# Nanobody mutations against Gallibacterium ferredoxin-type protein NapF

Target, NapF (possibly a single domain of it): MQNIDLSRRKFLSGKIREATTVVNKKTILPPWADSEIFFQQCTQCGDCIAQCETQVLIKDERGFPQVSFQQAECTFCQKCVEACQQPIFRPTTTEAWQHKISIADNCLTNKQVECRSCQDSCEWRAIFFKPMLGKVAQPQLDLQSCNGCGACVAACPVQAISMLVQNQI

Starting nanobody, numbered sequentially along the chain: QVQLQESGGGLVQAGGSLRLSCAASGITVSTNAGAWYRQTPGKQRERIAIILRSGSTSYVDSVKGRFTISRDDAKNTMYLQMNSLIPEDTAVYYCNLLDIQTRHNPQFWGRGTQVTVSS

Predicted starting complex, target first:
């Protein structure tokens, strides 16, 4: 039996057996944030948010920094890491994040509407379109090419794109 | 309700100095982040200096060592001391405050003040 029904297997959904809410709405921490220690050692000073020129970093409801791709993307400029005086970031020579994009069924191409906004916004060529006989082309993901920058999230006219946390090392 | 008033711009000869001031009302400078931006015609507005809530400062390379951002908590005013001015510093300068106390972190801008550096 898994003793940690709030922390591990199903805790991310939070609503399965124990009514866990609010916590873990897939909060995305700043790039290179050390998720193991971030919430214990962050002083909530807001310096990383202030340094973030794209404003992709915003303050969450508890006063911690979080990433929101609703109107902004991360350019991986490292200014948030440089602003922080706490030892809560991993080396910037490592991958910034583990999350990748996911495209939901409300994508316009599933309704026979031509759309390539996500491909047009992706500088990393992680999104390509598969020709379909008798249908508009459908987006396909190369997740190894995706770095989680979020540019495509804001570009989607129907908000079909979200971030999915995969395995973390 | 938040208002930022800039002053101190003008015409100056190369090698000269100016001090820009940004008086704030409706928002506290010392508990938020302050910045100076500048814009030349045909270019995007560039952040050239920032002062964080902690008091830490940083600058773009083109002004580092010549410009100093500071604040006076008693006057609720932010400053940009501009020394060793060169013609390339000619621009409209804007003060900016980022409200790190409020969700979504709204930004507030002054109207801008012209700085012109003659050779």
């Amino acid at each position: 039996m898994q003793n940690i029904d709030l922390s591990r297997r199903k805790f991310l959904s939070g609503k399965i057996r124990e009514a866990t809410t609010v916590v873990n709405k897939k909060t995305i921490l700043p790039p290179w944030a050390d998720s193991e220690i971030f919430f214990q050692q962050c002083t909530q000073c807001g310096d990383c948010i202030a340094q973030c020129e794209t404003q992709v970093l915003i303050k969450d409801e508890r006063g911690f920094p979080q990433v929101s791709f609703q109107q902004a993307e991360c350019t991986f400029c490292q200014k948030c890491v440089e602003a922080c005086q706490q030892p809560i970031f991993r080396p910037t020579t490592t991958e910034a994040w583990q999350h990748k994009i996911s495209i939901a069924d409300n994508c316009l191409t599933n309704k026979q509407v031509e759309c390539r906004s996500c491909q047009d916004s992706c500088e990393w060529r992680a999104i390509f379109f598969k020709p379909m006989l008798g249908k508009v082309a459908q987006p396909q993901l190369d997740l190894q090419s995706c770095n989680g920058c979020g540019a495509c999230v804001a570009a989607c006219p129907v908000q079909a794109i979200s971030m999915l946390v995969q395995n973390q090392i | 309700q938040v208002q930022l008033q800039e002053s101190g711009g003008g015409l100056v000869q190369a090698g000269g100095s100016l001090r820009l001031s940004c008086a704030a009302s409706g928002i506290t400078v010392s508990t938020n982040a302050g910045a100076w931006y500048r814009q030349t015609p045909g270019k995007q507005r560039e952040r050239i200096a920032i002062i964080l809530r902690s008091g830490s400062t940083s600058y773009v390379d083109s002004v580092k060592g010549r410009f100093t951002i500071s604040r006076d908590d008693a006057k609720n005013t932010m400053y940009l001391q501009m020394n060793s001015l060169i013609p390339e510093d000619t621009a409209v300068y804007y003060c900016n405050l980022l409200d790190i106390q409020t969700r979504h972190n709204p930004q507030f801008w002054g109207r801008g003040t012209q700085v012109t550096v003659s050779s």

All structures and binding outcomes here were computed, and none was measured in an assay.

## Trial 1: D to R at position 99, Q to R at 101, Q to H at 107

The starting nanobody was the first reference. In its CDR3 loop, D99 had no stable contact, Q101's backbone hydrogen-bonded to target K59, and Q107 rested against target Q55.

With these mutations, the binder's predicted hold loosened sharply. The variant could not be placed reliably, leaving its contacts unknown. Added positive charge near target K59 may have been unfavorable.

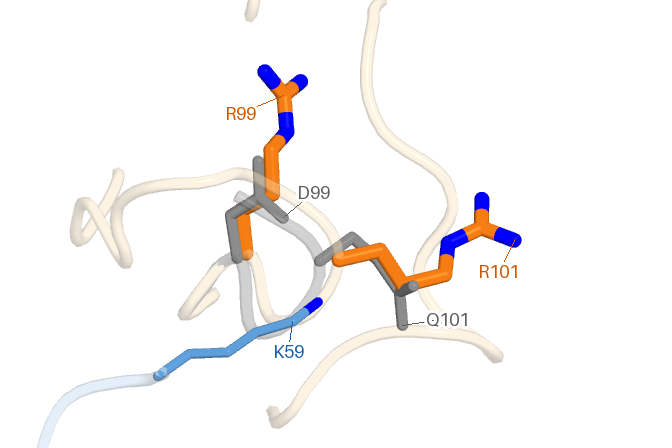
Mutations at 99 and 101, overlaid on the reference pose near target K59, with old side chains gray, new ones orange and target residues blue. Each close-up shows one of several predicted models, with close polar atoms joined by dashes; the description keeps to bonds found in a majority of the models.

## Trial 2: R to K at position 53, H to R at 104, Q to K at 107

In CDR2, R53 lay against target C45 and hydrogen-bonded to its backbone. Binder H104 grazed target I58, and Q107 met target Q55.

In silico, affinity fell steeply, and no dependable pose emerged. Lysine keeps arginine's charge but lacks its flat, hydrogen-bonding guanidinium group, which may have mattered.

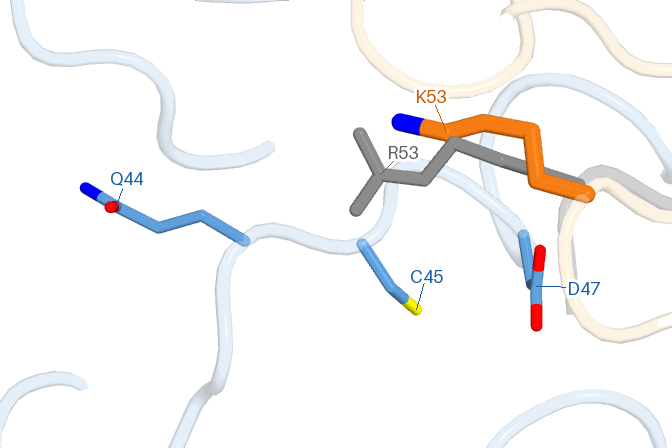
R to K at position 53, overlaid near target Q44, C45 and D47.

## Trial 3: I to L at position 50, L to I at 52, T to G at 102

Binder I50 sat against target A50 and Q51, and L52 against target D47 and Q51. Binder T102 brushed target K59.

Following these mutations, the modelled complex showed greatly impaired binding and an uncertain pose. Moving a side-chain branch can spoil a close fit, and glycine may have made CDR3 floppier.

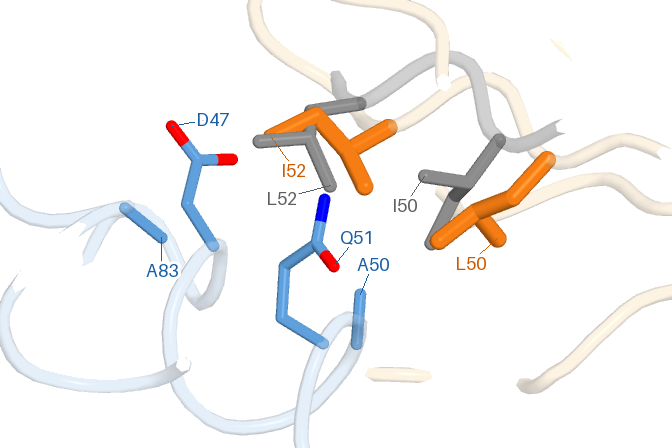
Mutations at 50 and 52 beside target D47, A50 and Q51.

## Trial 4: G to V at position 34, H to R at 104, Q to K at 107

G34, in CDR1, made no lasting contact. Binder H104 skimmed target I58, while Q107 leaned on target Q55.

The bottom line was much poorer predicted binding, without a trustworthy pose. Valine might have crowded the nanobody's own loops, although the mutations shared with trial 2 were also suspects.

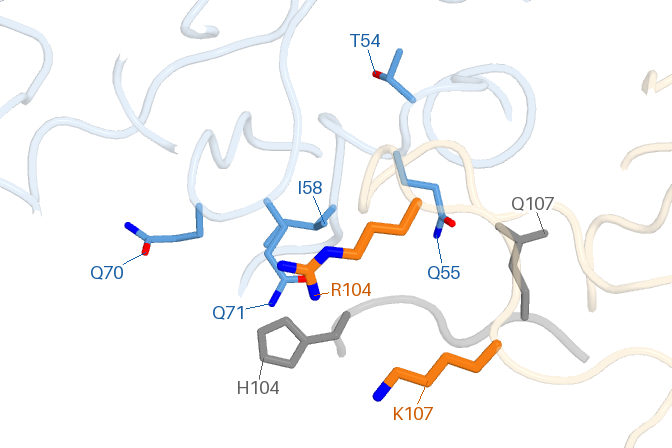
Mutations at 104 and 107, overlaid near target Q55 and I58.

## Trial 5: I to L at position 50, L to D at 98, R to D at 103

Binder I50 contacted target A50 and Q51, L98 covered target I49 and A50, and R103 lightly touched target K59.

Swapped into the reference, these mutations severely impaired computed binding and left the pose unresolved. Burying aspartate's charge against a nonpolar patch was one plausible cost.

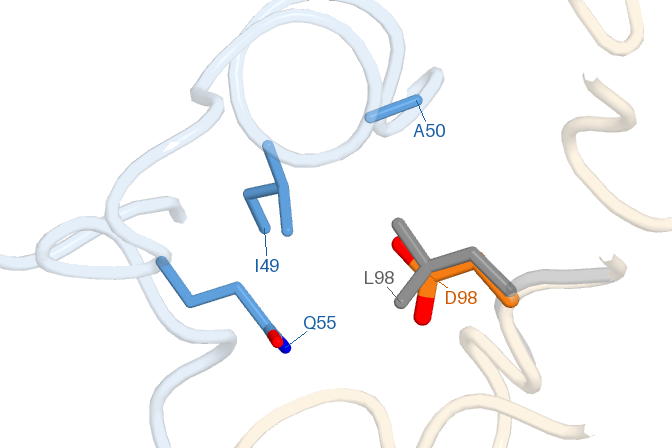
L to D at position 98, overlaid near target I49 and A50.

## Trial 6: S to H at position 58, L to W at 98, I to V at 100

Binder S58 hydrogen-bonded to target Q51, L98 lay over target I49 and A50, and I100's backbone bonded to target K59.

With these mutations, the predicted hold loosened, and the binder's placement was doubtful. Histidine and tryptophan may have been too bulky for their sites.

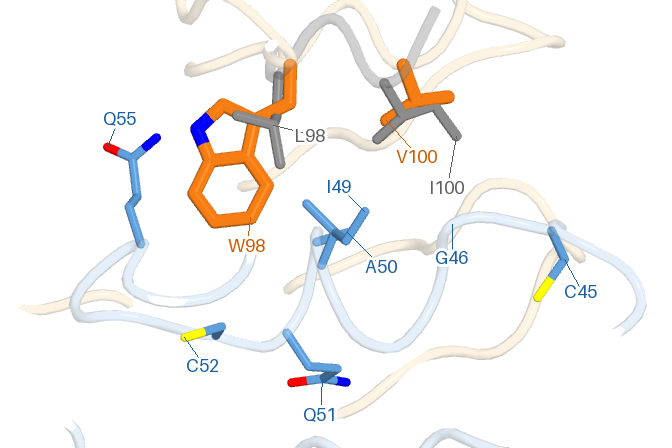
Mutations at 98 and 100, overlaid near target G46, I49 and A50.

## Trial 7: R to S at position 53, S to T at 54, S to G at 58

These CDR2 residues all formed hydrogen bonds: R53 to target C45's backbone, S54 to target D47, and S58 to target Q51.

In silico, affinity dropped, with no convincing pose. Serine lacks arginine's reach and glycine has no hydroxyl, so polar contacts were probably lost.

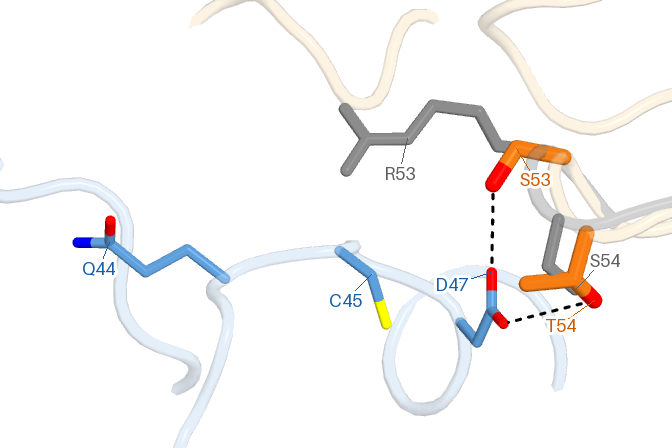
Mutations at 53 and 54 beside target C45 and D47.

## Trial 8: S to Y at position 58, L to S at 98, N to S at 105

Binder S58 bonded to target Q51, and L98 met target I49 and A50. Binder N105 rested on target I49 and hydrogen-bonded to target K59's backbone.

Following these mutations, the complex showed far weaker predicted binding and no settled pose. Tyrosine's ring may not have fitted where serine's small hydroxyl had served.

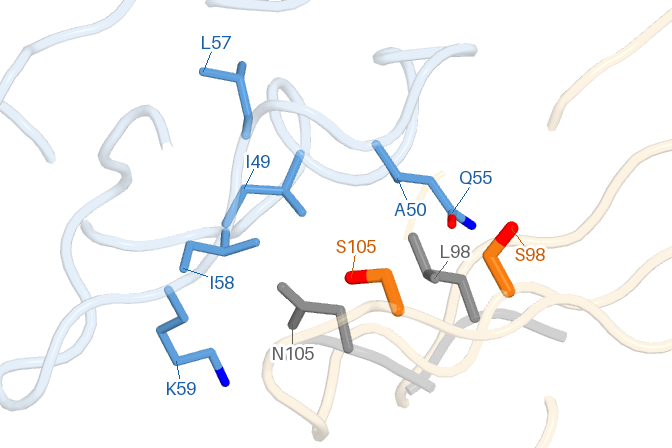
Mutations at 98 and 105 beside target I49, A50 and K59.

## Trial 9: S to K at position 54, I to A at 100, T to I at 102

Binder S54 hydrogen-bonded to target D47. I100's backbone bonded to target K59, which binder T102 only grazed.

The bottom line was much poorer computed binding, with the pose undetermined. Lysine could in principle pair with target D47, but may have been too long to replace serine's close hydrogen bond.

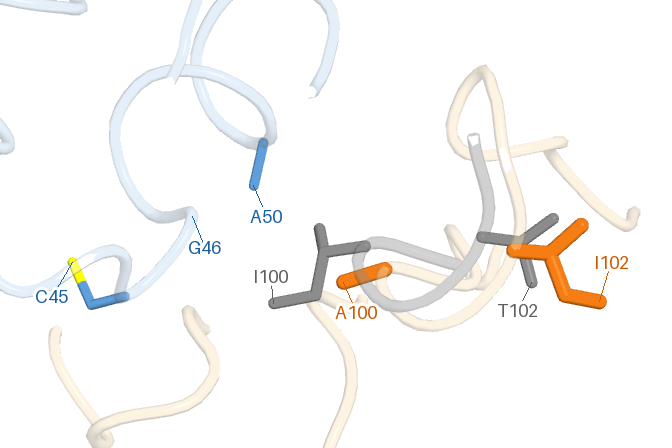
Mutations at 100 and 102, overlaid near target C45, G46 and A50.

## Trial 10: T to S at position 28, L to Q at 98, Q to H at 107

T28, in CDR1, had no stable contact. Binder L98 sat against target I49 and A50, and Q107 against target Q55.

Swapped into the reference, these mutations boosted predicted binding, and the variant became the new reference.

S28 still made no steady contact, while Q98 and H107 only brushed their predecessors' partners. Elsewhere, binder R53 gained a backbone hydrogen bond to target D47, and I100 settled against target G46. Binder R47 lost its packing against target Q51, as did R53 against target C45. The loops may have reseated, but the contacts credited no single mutation. H107 had also appeared in trial 1, showing that accompanying mutations mattered.

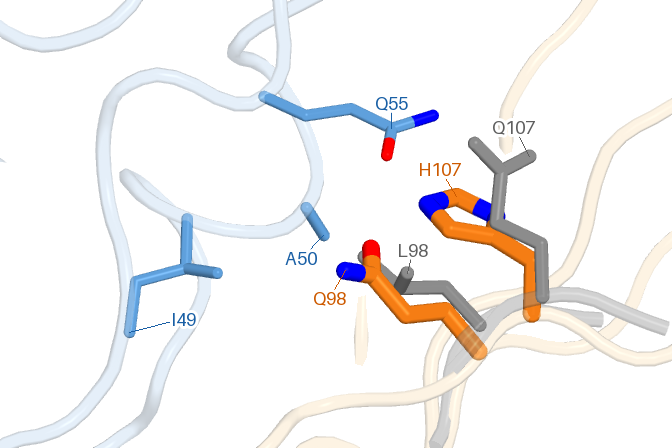
Mutations at 98 and 107 beside target I49, A50 and Q55.

## Trial 11: G to V at position 34, Q to L at 98, H to K at 107

Binder G34 lacked a steady partner. Q98 lightly touched target I49 and A50, and H107 skimmed target Q55.

With these mutations, the modelled hold loosened drastically, and the pose became unreliable. V34 and K107 had also fared badly together in trial 4, so restoring leucine was not necessarily the cause.

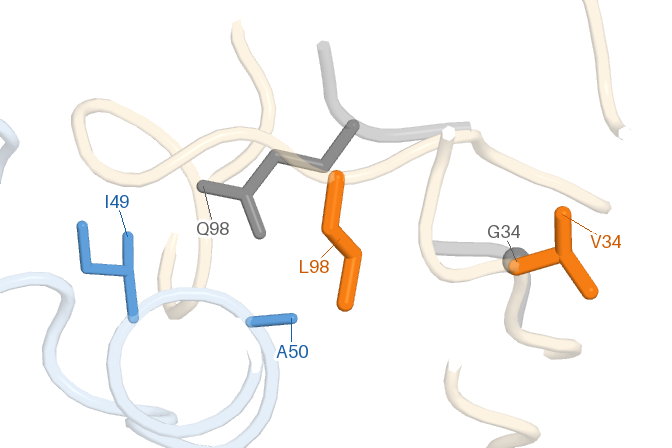
Mutations at 34 and 98, overlaid near target I49 and A50.

## Trial 12: R to Y at position 53, R to K at 103, N to E at 105

R53's backbone bonded to target D47, and binder R103 lay against target E61. Binder N105 met target I49 and hydrogen-bonded to target K59's backbone.

In silico, affinity fell greatly, and no credible pose remained. Glutamate may have brought unwelcome negative charge toward the target's backbone oxygens and nearby D60 and E61.

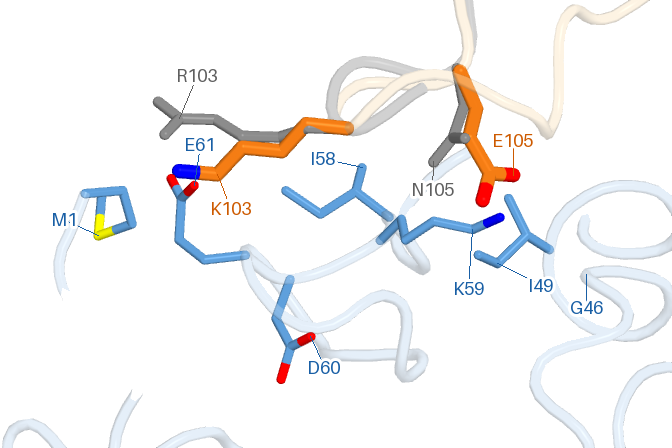
Mutations at 103 and 105, overlaid near target I49, K59, D60 and E61.

## Trial 13: T to S at position 102, H to R at 104, N to S at 105

Binder T102 grazed target K59, and H104 now had no stable contact. N105 still touched target I49 and bonded to target K59's backbone.

Following these mutations, the complex showed improved predicted binding, and this variant became the reference.

S102 formed a backbone hydrogen bond to target K59, S105 only brushed that residue, and R104 had no steady partner. The smaller serines may have let CDR3 lie differently along the target. R104 and S105 had each appeared in weaker variants, so the gain could only be assigned to the combination.

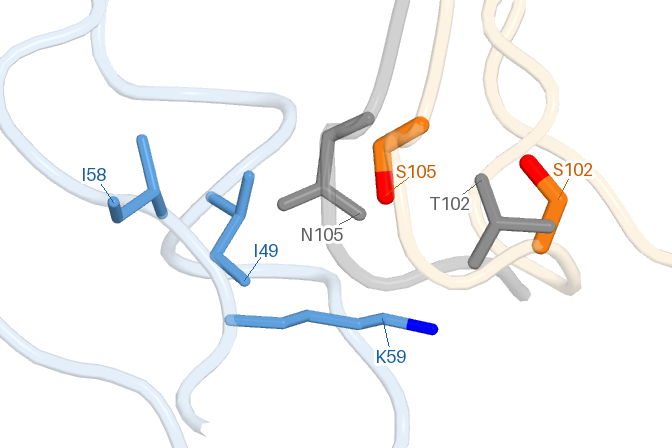
Mutations at 102 and 105 beside target I49, I58 and K59.

## Trial 14: Q to L at position 98, R to G at 103, H to R at 107

Binder Q98 brushed target I49 and A50, and H107 grazed target Q55. R103 now hydrogen-bonded to the backbone of target K59 and D60 and lay against D60 and E61.

The bottom line was far poorer predicted binding, with no reliable placement. Glycine removed a positive side chain from an acidic patch, a likely contributor.

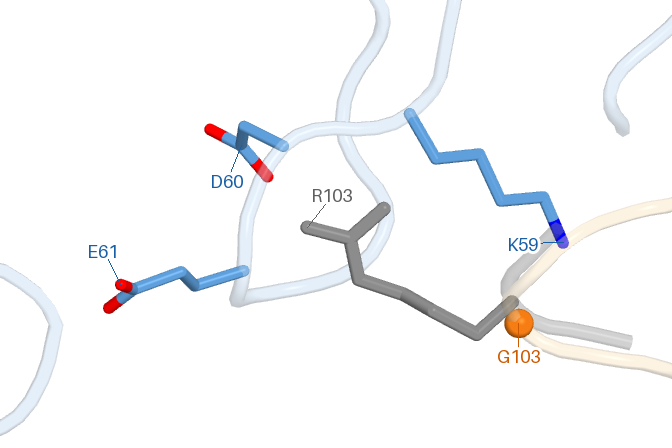
R to G at position 103, overlaid near target K59, D60 and E61.

## Trial 15: R to S at position 53, I to P at 100, R to K at 103

Binder R53 hydrogen-bonded to target C45 and D47. I100 rested on target G46 and bonded through its backbone to target K59. R103 engaged target K59, D60 and E61.

Swapped into the reference, these mutations heavily impaired modelled binding and left the pose in doubt. Proline restricts the backbone and lacks an amide hydrogen, while neither serine nor lysine reproduces arginine's hydrogen bonding.

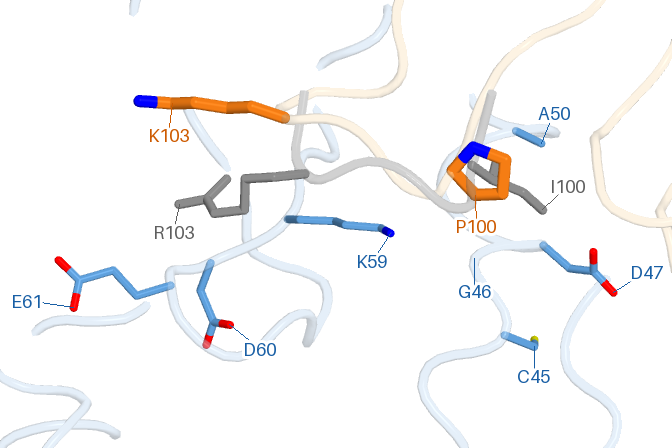
Mutations at 100 and 103, overlaid near target G46, K59, D60 and E61.

## The final design and what NapF wants

The best design came from trial 13 and carried the mutations of trials 10 and 13. Its predicted binding was far better than the starting nanobody's, although its interface was modelled with only moderate confidence.

Final sequence: QVQLQESGGGLVQAGGSLRLSCAASGISVSTNAGAWYRQTPGKQRERIAIILRSGSTSYVDSVKGRFTISRDDAKNTMYLQMNSLIPEDTAVYYCNLQDIQSRRSPHFWGRGTQVTVSS

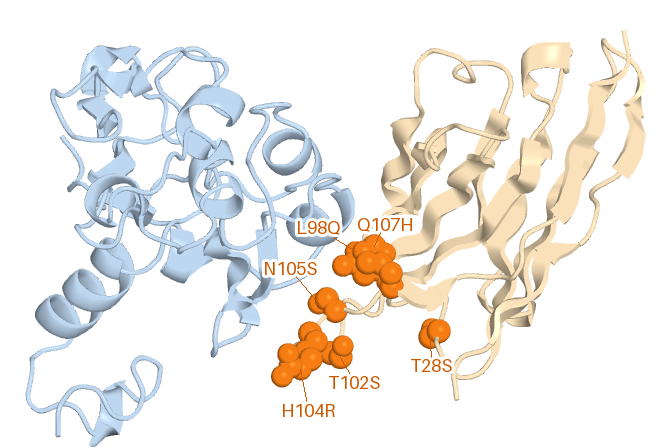
The final complex, with the target pale blue, the binder pale orange and side chains differing from the start as orange spheres.

The predictions favored a largely polar grip. Framework R47, never mutated, formed a salt bridge with target E53 and hydrogen bonds to target A50 and Q51, despite the like charge of target K79 nearby. In CDR2, nonpolar I50 and L52 together covered target D47, Q51 and A83. Binder R53 bonded to target C45 and D47, while the small serines at 54 and 58 bonded to target D47 and Q51, respectively.

In CDR3, the predictions favored I100 against target G46, backbone hydrogen bonds from I100 and S102 to target K59, and arginine at 103 beside target D60 and E61. Neutral, polar Q98, S105 and H107 suited the edges of the contact.

Mutations always came in groups, so the cautions are tentative. The predictions argued against replacing binder R53 or R103, even with lysine, and against reshaping I50, L52, S54, S58 or I100. They also disfavored valine at 34, acidic residues at 98 or 105, and lysine or arginine at 107.